# Editing a minibinder against a prophage protein

An arginine projects from a helix of our target, a prophage protein from Pseudomonadota, offering a binder both a positive charge and a long stem to rest against. Here we compare variants of a 65-residue minibinder modelled on that site. All structures and outcomes are computed rather than measured, so experiments might tell a different story.

Target: MSGKYTPETLLPALRLFIEARNKANAAGFPDNGGAIHSVERIIDVLCIRVKYGLTHVNNLKKMPTAECSIGAYEARQRGDAHLLRIEHVMPQRAFAKKIIDIVEEGATDEEIIAFIEQNYRLVLLNTEETSMLNLKNRSRISPDRLGEAGIVMYQGSA

Starting binder: QLSRAYDAAQAQRLYAELDAYFDDLRRQAEEAGVEETEPGSYFYAIDDDEDLDRMLRTLRRALGQ

Modelled complex:
Amino acid sequence: MSGKYTPETLLPALRLFIEARNKANAAGFPDNGGAIHSVERIIDVLCIRVKYGLTHVNNLKKMPTAECSIGAYEARQRGDAHLLRIEHVMPQRAFAKKIIDIVEEGATDEEIIAFIEQNYRLVLLNTEETSMLNLKNRSRISPDRLGEAGIVMYQGSA
Amino acid sequence: QLSRAYDAAQAQRLYAELDAYFDDLRRQAEEAGVEETEPGSYFYAIDDDEDLDRMLRTLRRALGQ
């Protein structure tokens, strides 16, 4: 594993970022600035390591096992990697708030990792599909947010 | 009482430093043509240890640690 940052060293950092966000909220600064953005960012850094074993999210595009839409699969088969986009299945802010909630409720590091394994999910889309998400329901919390935008997931491997 | 006033000033500095950090990342992403994944959110090519060190140092400084 390259680098000094592992899930084990990142979990204390996550808790510190959440503390900073909570301090900002208590001082009257709502979730519209850098405090919540810092939590969102450390969560992505942690989650790609926990769930995908990646230190750089763009390497998801090179993983044969990455979940992808039919459109993304076809673009990748053509060698059109520049047309690929990475999408959070659960919107980033919504996932971050769920993590904050379980941390506030006293979650252990193991419980946070389990929550990530169960709920954090990235998929590959093509640029046309991300454009459709932007027009319809990009930030909407829905069990089938992608399907409502007309995105069909590739079912080709286990 | 003084503790509460101190906390508010510390929170203001934390908010300002983190905002400046993320505004700069937003500018970098826009210049590089990185697509916005959600309103105001970007996947940045930022996952090397030096970038994480900078973010953590900024946070610790703002918290007085």
């Amino acid at each position: 594993m390259s680098g000094k940052y592992t899930p084990e060293t990142l979990l204390p950092a996550l808790r510190l970022f959440i503390e900073a966000r909570n301090k900002a909220n208590a001082a009257g600064f709502p979730d519209n600035g850098g405090a919540i953005h810092s939590v969102e960012r450390i969560i992505d850094v942690l989650c790609i390591r926990v769930k995908y074993g990646l230190t750089h999210v763009n390497n998801l595009k090179k993983m044969p096992t990455a979940e992808c839409s039919i459109g993304a699969y076809e673009a990748r088969q053509r060698g059109d990697a520049h047309l690929l986009r990475i999408e959070h299945v659960m919107p980033q802010r919504a996932f971050a708030k769920k993590i904050i909630d379980i941390v506030e409720e006293g979650a252990t590091d193991e419980e946070i990792i389990a929550f990530i394994e169960q709920n954090y999910r990235l998929v590959l889309l093509n640029t046309e599909e991300t454009s459709m998400l932007n027009l319809k329901n990009r930030s909407r919390i829905s069990p089938d947010r992608l399907g409502e935008a007309g995105i069909v997931m590739y079912q080709g491997s286990a | 009482q003084l503790s509460r006033a101190y906390d508010a000033a510390q929170a203001q500095r934390l908010y300002a430093e983190l905002d400046a950090y993320f505004d700069d990342l937003r500018r970098q992403a826009e210049e590089a043509g990185v697509e916005e994944t959600e309103p105001g959110s970007y996947f940045y090519a930022i996952d090397d240890d030096e970038d994480l060190d900078r973010m953590l140092r900024t946070l610790r400084r703002a918290l007085g640690q």

The arginine is R41, and it initially pairs with binder D51. The binder's first helix lies along target A24, F29 and G34, its second approaches V57, and its third covers Y5, L16 and F17. Each mutant is built from, and compared with, the best design so far.

## E38F

What happens when a loop glutamate becomes phenylalanine?

Prediction: Computed binding goes up. Binder E38 touches target P91 and Q92 and hydrogen-bonds to the Q92 backbone, whereas F38 rests against target H88. Ring-to-ring packing may help, but the whole binder also shifts, so the gain need not be local. E38F carries forward.

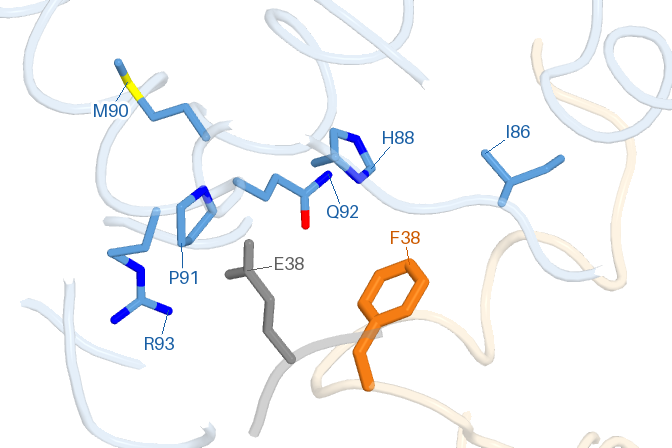
E38F near target H88, P91 and Q92, with the old side chain gray, the new one orange and target residues blue. These views use one predicted model apiece and draw its polar contacts as dashes; the description keeps to bonds found in a majority of the models.

## D48Q and D49Y

What if two aspartates in the third helix lose their charge?

Prediction: The modelled interaction gets much weaker. Binder D48 forms a salt bridge with target R41, while D49 pairs with target R49 and hydrogen-bonds to the K4 backbone. The mutant has no reliable placement, plausibly because neutral side chains cannot replace those charge pairs.

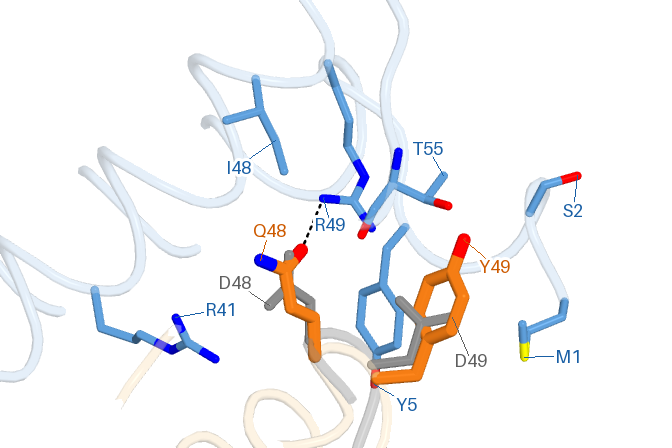
D48Q and D49Y beside target Y5, R41 and R49.

## L18Y

How does tyrosine fare at this first-helix position?

Prediction: This mutant is predicted to bind worse. Binder L18 only grazes target F17, G34 and S38. With tyrosine the binding arrangement becomes uncertain, suggesting that the space is poorly suited to a larger, partly polar ring.

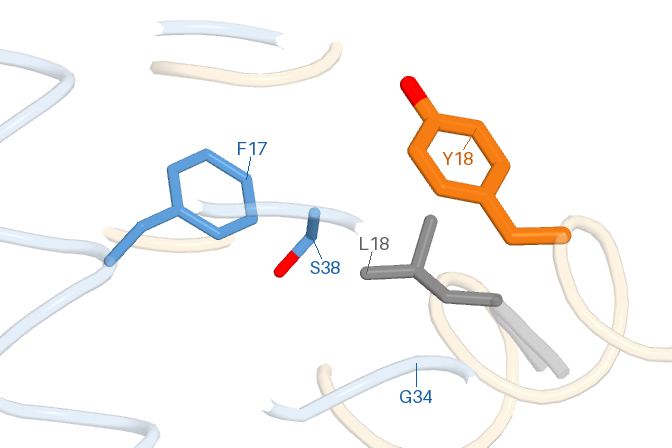
L18Y overlaid on the earlier pose, near target F17, G34 and S38.

## Y6Q

What does glutamine do in the binder's opening loop?

Prediction: Computed binding stays about level. Binder Y6 touches target A20 and hydrogen-bonds to its backbone; Q6 makes no lasting contact. Binder L14 now settles against A20, perhaps compensating. The edit is not kept.

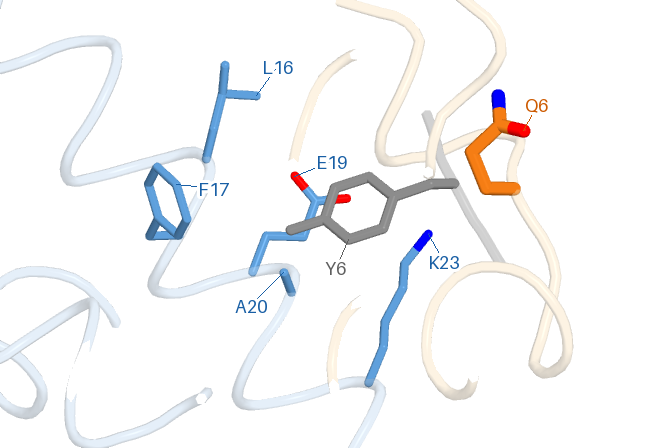
Y6Q near target A20 and K23.

## L18H

What if binder L18 becomes histidine?

Prediction: Computed binding goes down sharply. Leucine's light contact with target F17, G34 and S38 gives way to an ill-defined complex. Histidine is smaller than tyrosine yet fares worse, so polarity or shape probably matters beyond size.

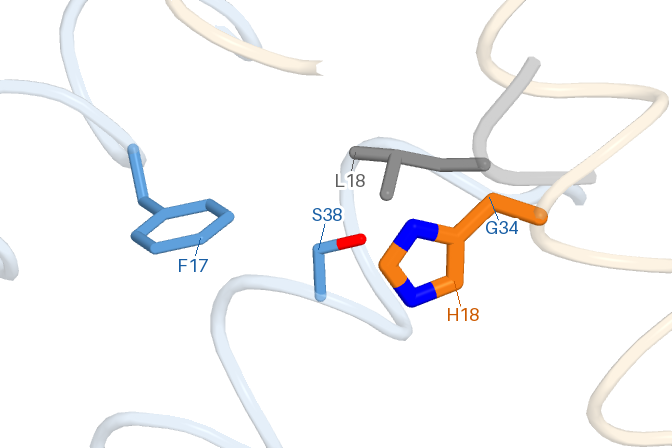
L18H beside target F17, G34 and S38.

## L52W

How does tryptophan compare with leucine in the third helix?

Prediction: The edit is predicted to be deleterious. Binder L52 nestles among target Y5, L10 and V45. Tryptophan is also hydrophobic but may be too bulky here, and no dependable fit emerges.

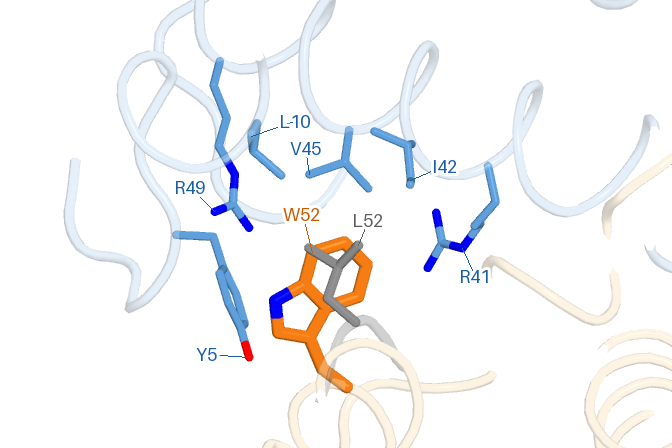
L52W overlaid on the earlier pose, among target Y5, L10 and V45.

## A16S

What follows from adding a hydroxyl to binder A16?

Prediction: The edit is predicted to be neutral. Neither alanine nor serine keeps in touch with the target from this first-helix position, which probably explains the indifference. Alanine stays.

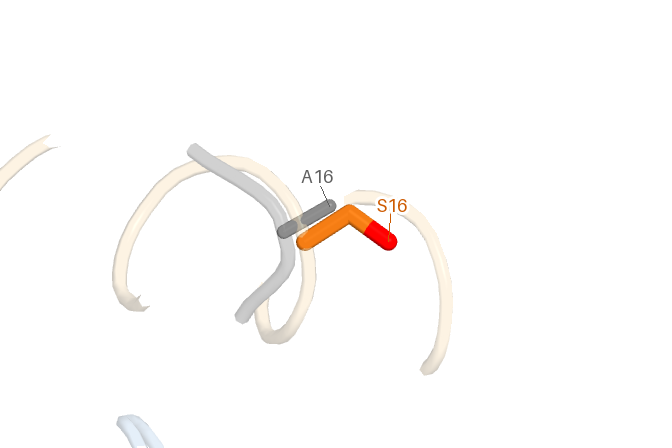
A16S, with no target residue close enough to draw.

## D49Y and D51E

What if one third-helix aspartate turns aromatic and another lengthens?

Prediction: The modelled interaction gets weaker. Binder D49 and D51 form salt bridges with target R49 and R41, respectively, and the mutant's position is unresolved. Glutamate keeps its charge, making D49Y the likelier cause, though the pair cannot establish that.

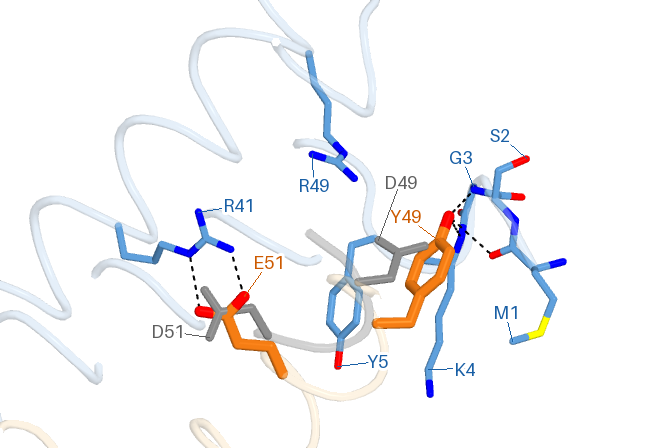
D49Y and D51E near target K4, R41 and R49.

## F43D and Y44N

How do small polar residues fare in place of two second-helix rings?

Prediction: Computed binding goes down. Binder F43 leans on target R41, while Y44 touches target V57 and hydrogen-bonds to target D44. The mutant finds no convincing placement, possibly for lack of aromatic packing.

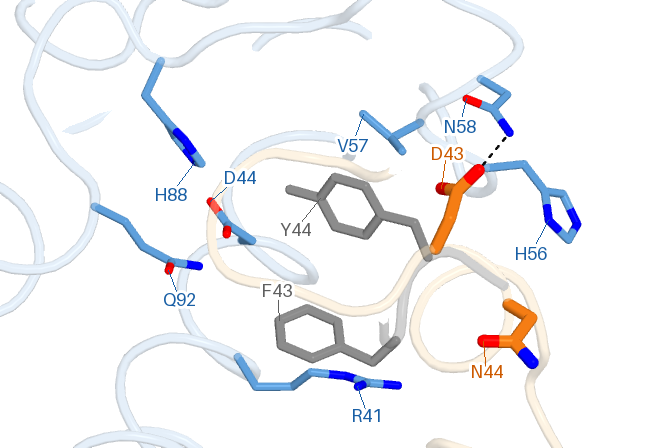
F43D and Y44N near target R41, D44 and V57.

## A11K and L56A

What if the first helix gains a lysine while a third-helix leucine shrinks?

Prediction: The mutant is predicted to bind far worse. Binder A11 meets target A24, and L56 meets target Y5; their replacements' contacts cannot be trusted. Lysine could crowd one spot, alanine could leave a gap at the other, or both.

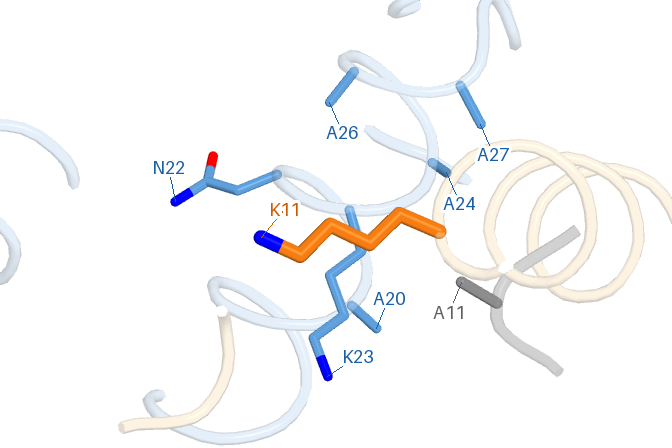
A11K overlaid on the earlier pose, near target K23 and A24.

## F43S and D49Q

What do two neutral polar side chains do here?

Prediction: Together they are predicted to be deleterious. The edits remove the binder's ring beside target R41 and its charge beside target R49, leaving the binding mode uncertain. Either loss could be responsible.

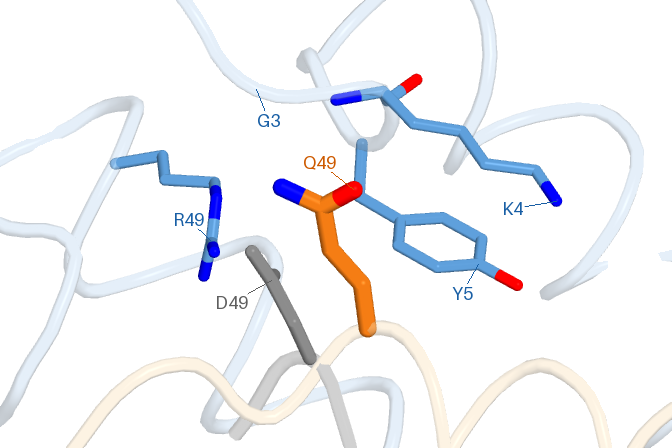
D49Q near target K4, Y5 and R49.

## P39W and F43S

What if F43S comes with a tryptophan in the preceding loop?

Prediction: Computed binding falls steeply. Binder P39 only brushes target Q92, but its rigidity may help position F43 against target R41. The mutant lacks a reliable pose, so that explanation is tentative.

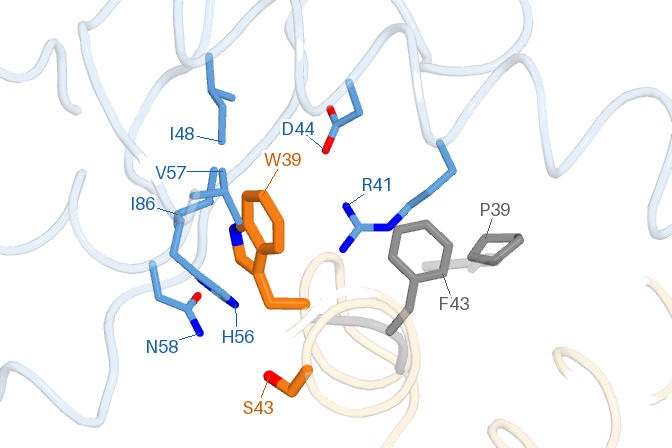
P39W and F43S overlaid on the earlier pose, near target R41, H56 and V57.

## Q12Y and Y44N

What happens when the first helix gains a tyrosine and the second loses one?

Prediction: The modelled interaction is essentially unchanged. Binder Y12 touches target F29 as glutamine does. N44 gives up tyrosine's hydrogen bonds and only skims target H56 and N58, while binder F38 takes over contact with target V57. This tolerance hints that F43D drives the earlier loss alongside Y44N. Neither edit is kept.

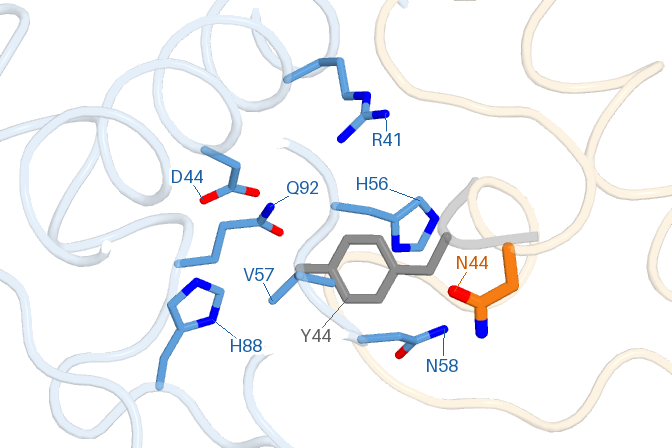
Y44N near target H56, V57 and N58.

## L14P

How does proline fare within the first helix?

Prediction: This mutant is predicted to bind worse. Binder L14 has only marginal contact with target A20, yet with proline the complex is poorly defined. Proline lacks a backbone hydrogen-bond donor and probably disturbs the helix.

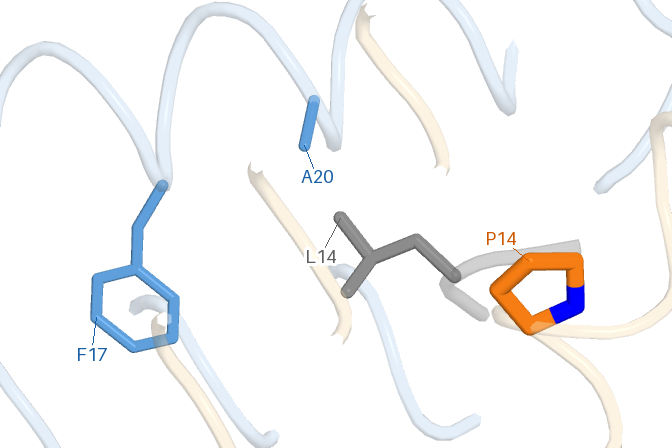
L14P beside target F17 and A20.

## Y6L and Y15F

What if two binder tyrosines become fully nonpolar residues?

Prediction: The modelled interaction gets much stronger. In the first helix, Y15 hydrogen-bonds to the target R21 backbone and touches A24 and F29. F15 instead meets target F17, A20 and R21, keeping contact with G34 and A35. In the loop, binder L6 trades target A20 for a backbone hydrogen bond to K23.

Shedding the hydroxyl may let F15 sit more snugly on a nonpolar surface, though neither edit is tested alone. Both carry forward.

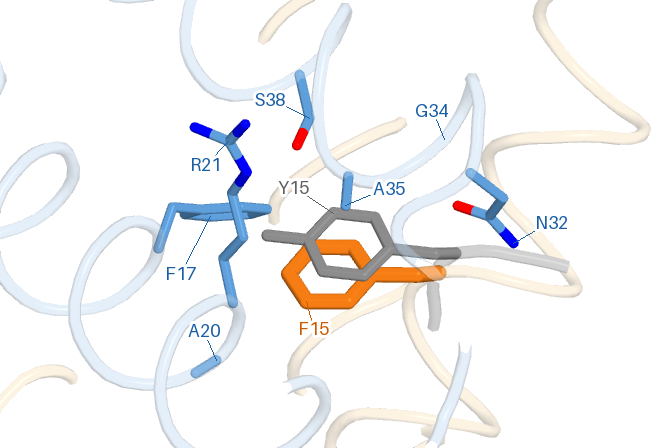
Y15F among target F17, A20, R21, G34 and A35.

## Q12E and D48P

What if binder position 12 gains a charge while position 48 becomes proline?

Prediction: Computed binding holds about steady. E12 still touches target F29. P48 loses the salt bridge to target R41 but lies against R41, V45 and H56, which may compensate. Proline also tends to fit near a helix's start, as here. Neither edit is retained.

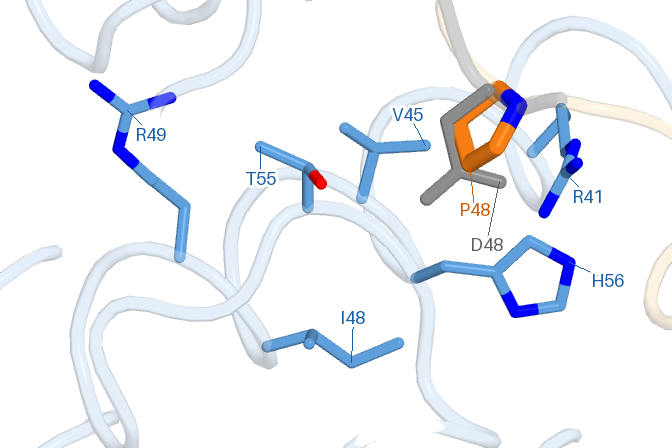
D48P beside target R41, V45 and H56.

## L56F and L59F

How do phenylalanines compare with two third-helix leucines?

Prediction: The pair is predicted to be beneficial. Binder L56 touches only target Y5, whereas F56 also reaches A13, F17 and I42. F59 keeps leucine's contact with target F17 and adds L16. The rings appear to fill this hydrophobic patch more fully, and both carry forward.

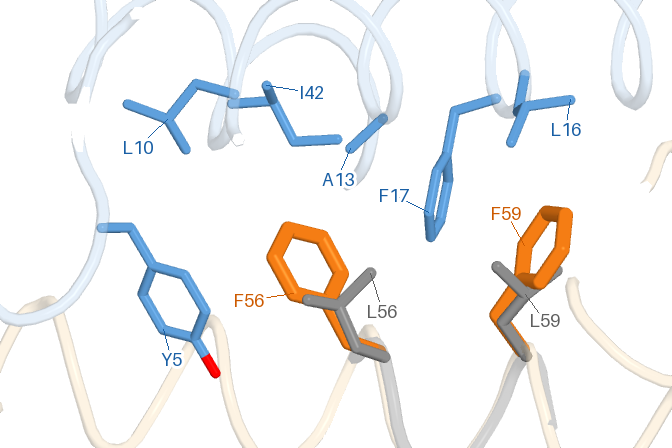
L56F and L59F against target Y5, A13, L16, F17 and I42.

## Q12V and F59I

What do beta-branched side chains do in the first and third helices?

Prediction: Computed binding goes down a long way. Binder V12 keeps target F29 and adds A24, while I59 meets target L16 and F17 as F59 does, so these contacts do not explain the drop. Beta branching may strain the helices, and elsewhere binder L18 loses touch with target G34. Neither edit is kept.

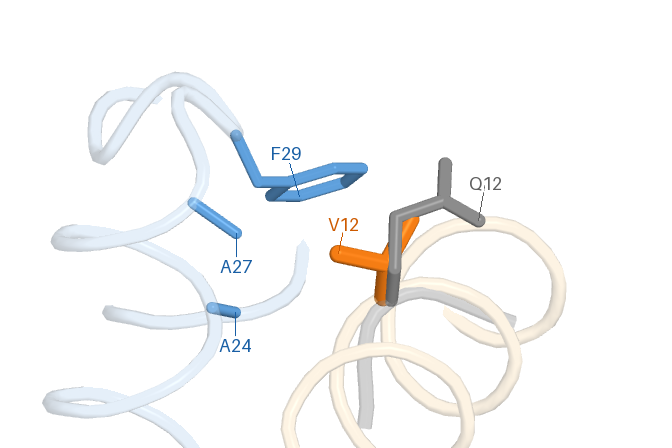
Q12V near target A24, A27 and F29.

## The best design overall

The top-ranked variant combines Y6L, Y15F, E38F, L56F and L59F, and is predicted to bind far better than the start, with a confidently modelled interface.

Final binder: QLSRALDAAQAQRLFAELDAYFDDLRRQAEEAGVEETFPGSYFYAIDDDEDLDRMFRTFRRALGQ

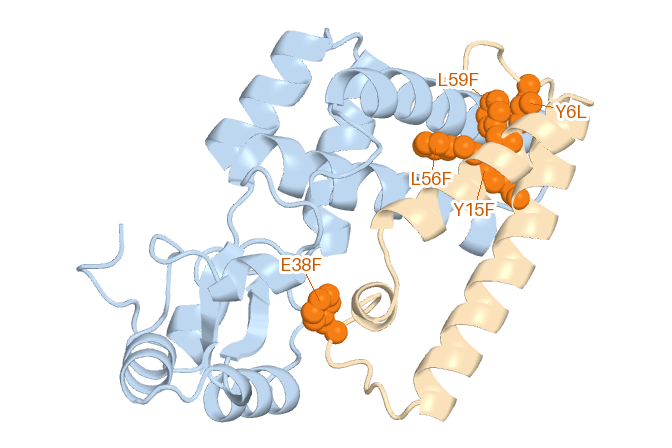
The final complex, with the target pale blue, the binder pale orange and side chains that differ from the start as orange spheres.

## What this target wants

The predictions favor hydrophobic coverage around target F17, supplied by phenylalanines at binder positions 15, 56 and 59, with leucine at 6, although these gains come from paired edits. They also favor phenylalanine at 38, against target H88, and probably at 43, against target R41. Bigger is not always better: binder positions 18 and 52 prefer leucine to the rings tried.

Beside this patch, the predictions favor acidic residues facing the target's positive charges. Binder D49 pairs with target R49, and every mutant that replaces it fares worse, though each carries another edit. Binder D48 and D51 pair with target R41, with proline apparently an acceptable alternative at 48.

Binder positions 16 and 44 look more forgiving, as does 12 for tyrosine or glutamate. The edits to avoid, on these predictions, are polar rings at 18, tryptophan at 52, proline at 14, small polar residues at 43, and the pairs A11K with L56A and Q12V with F59I.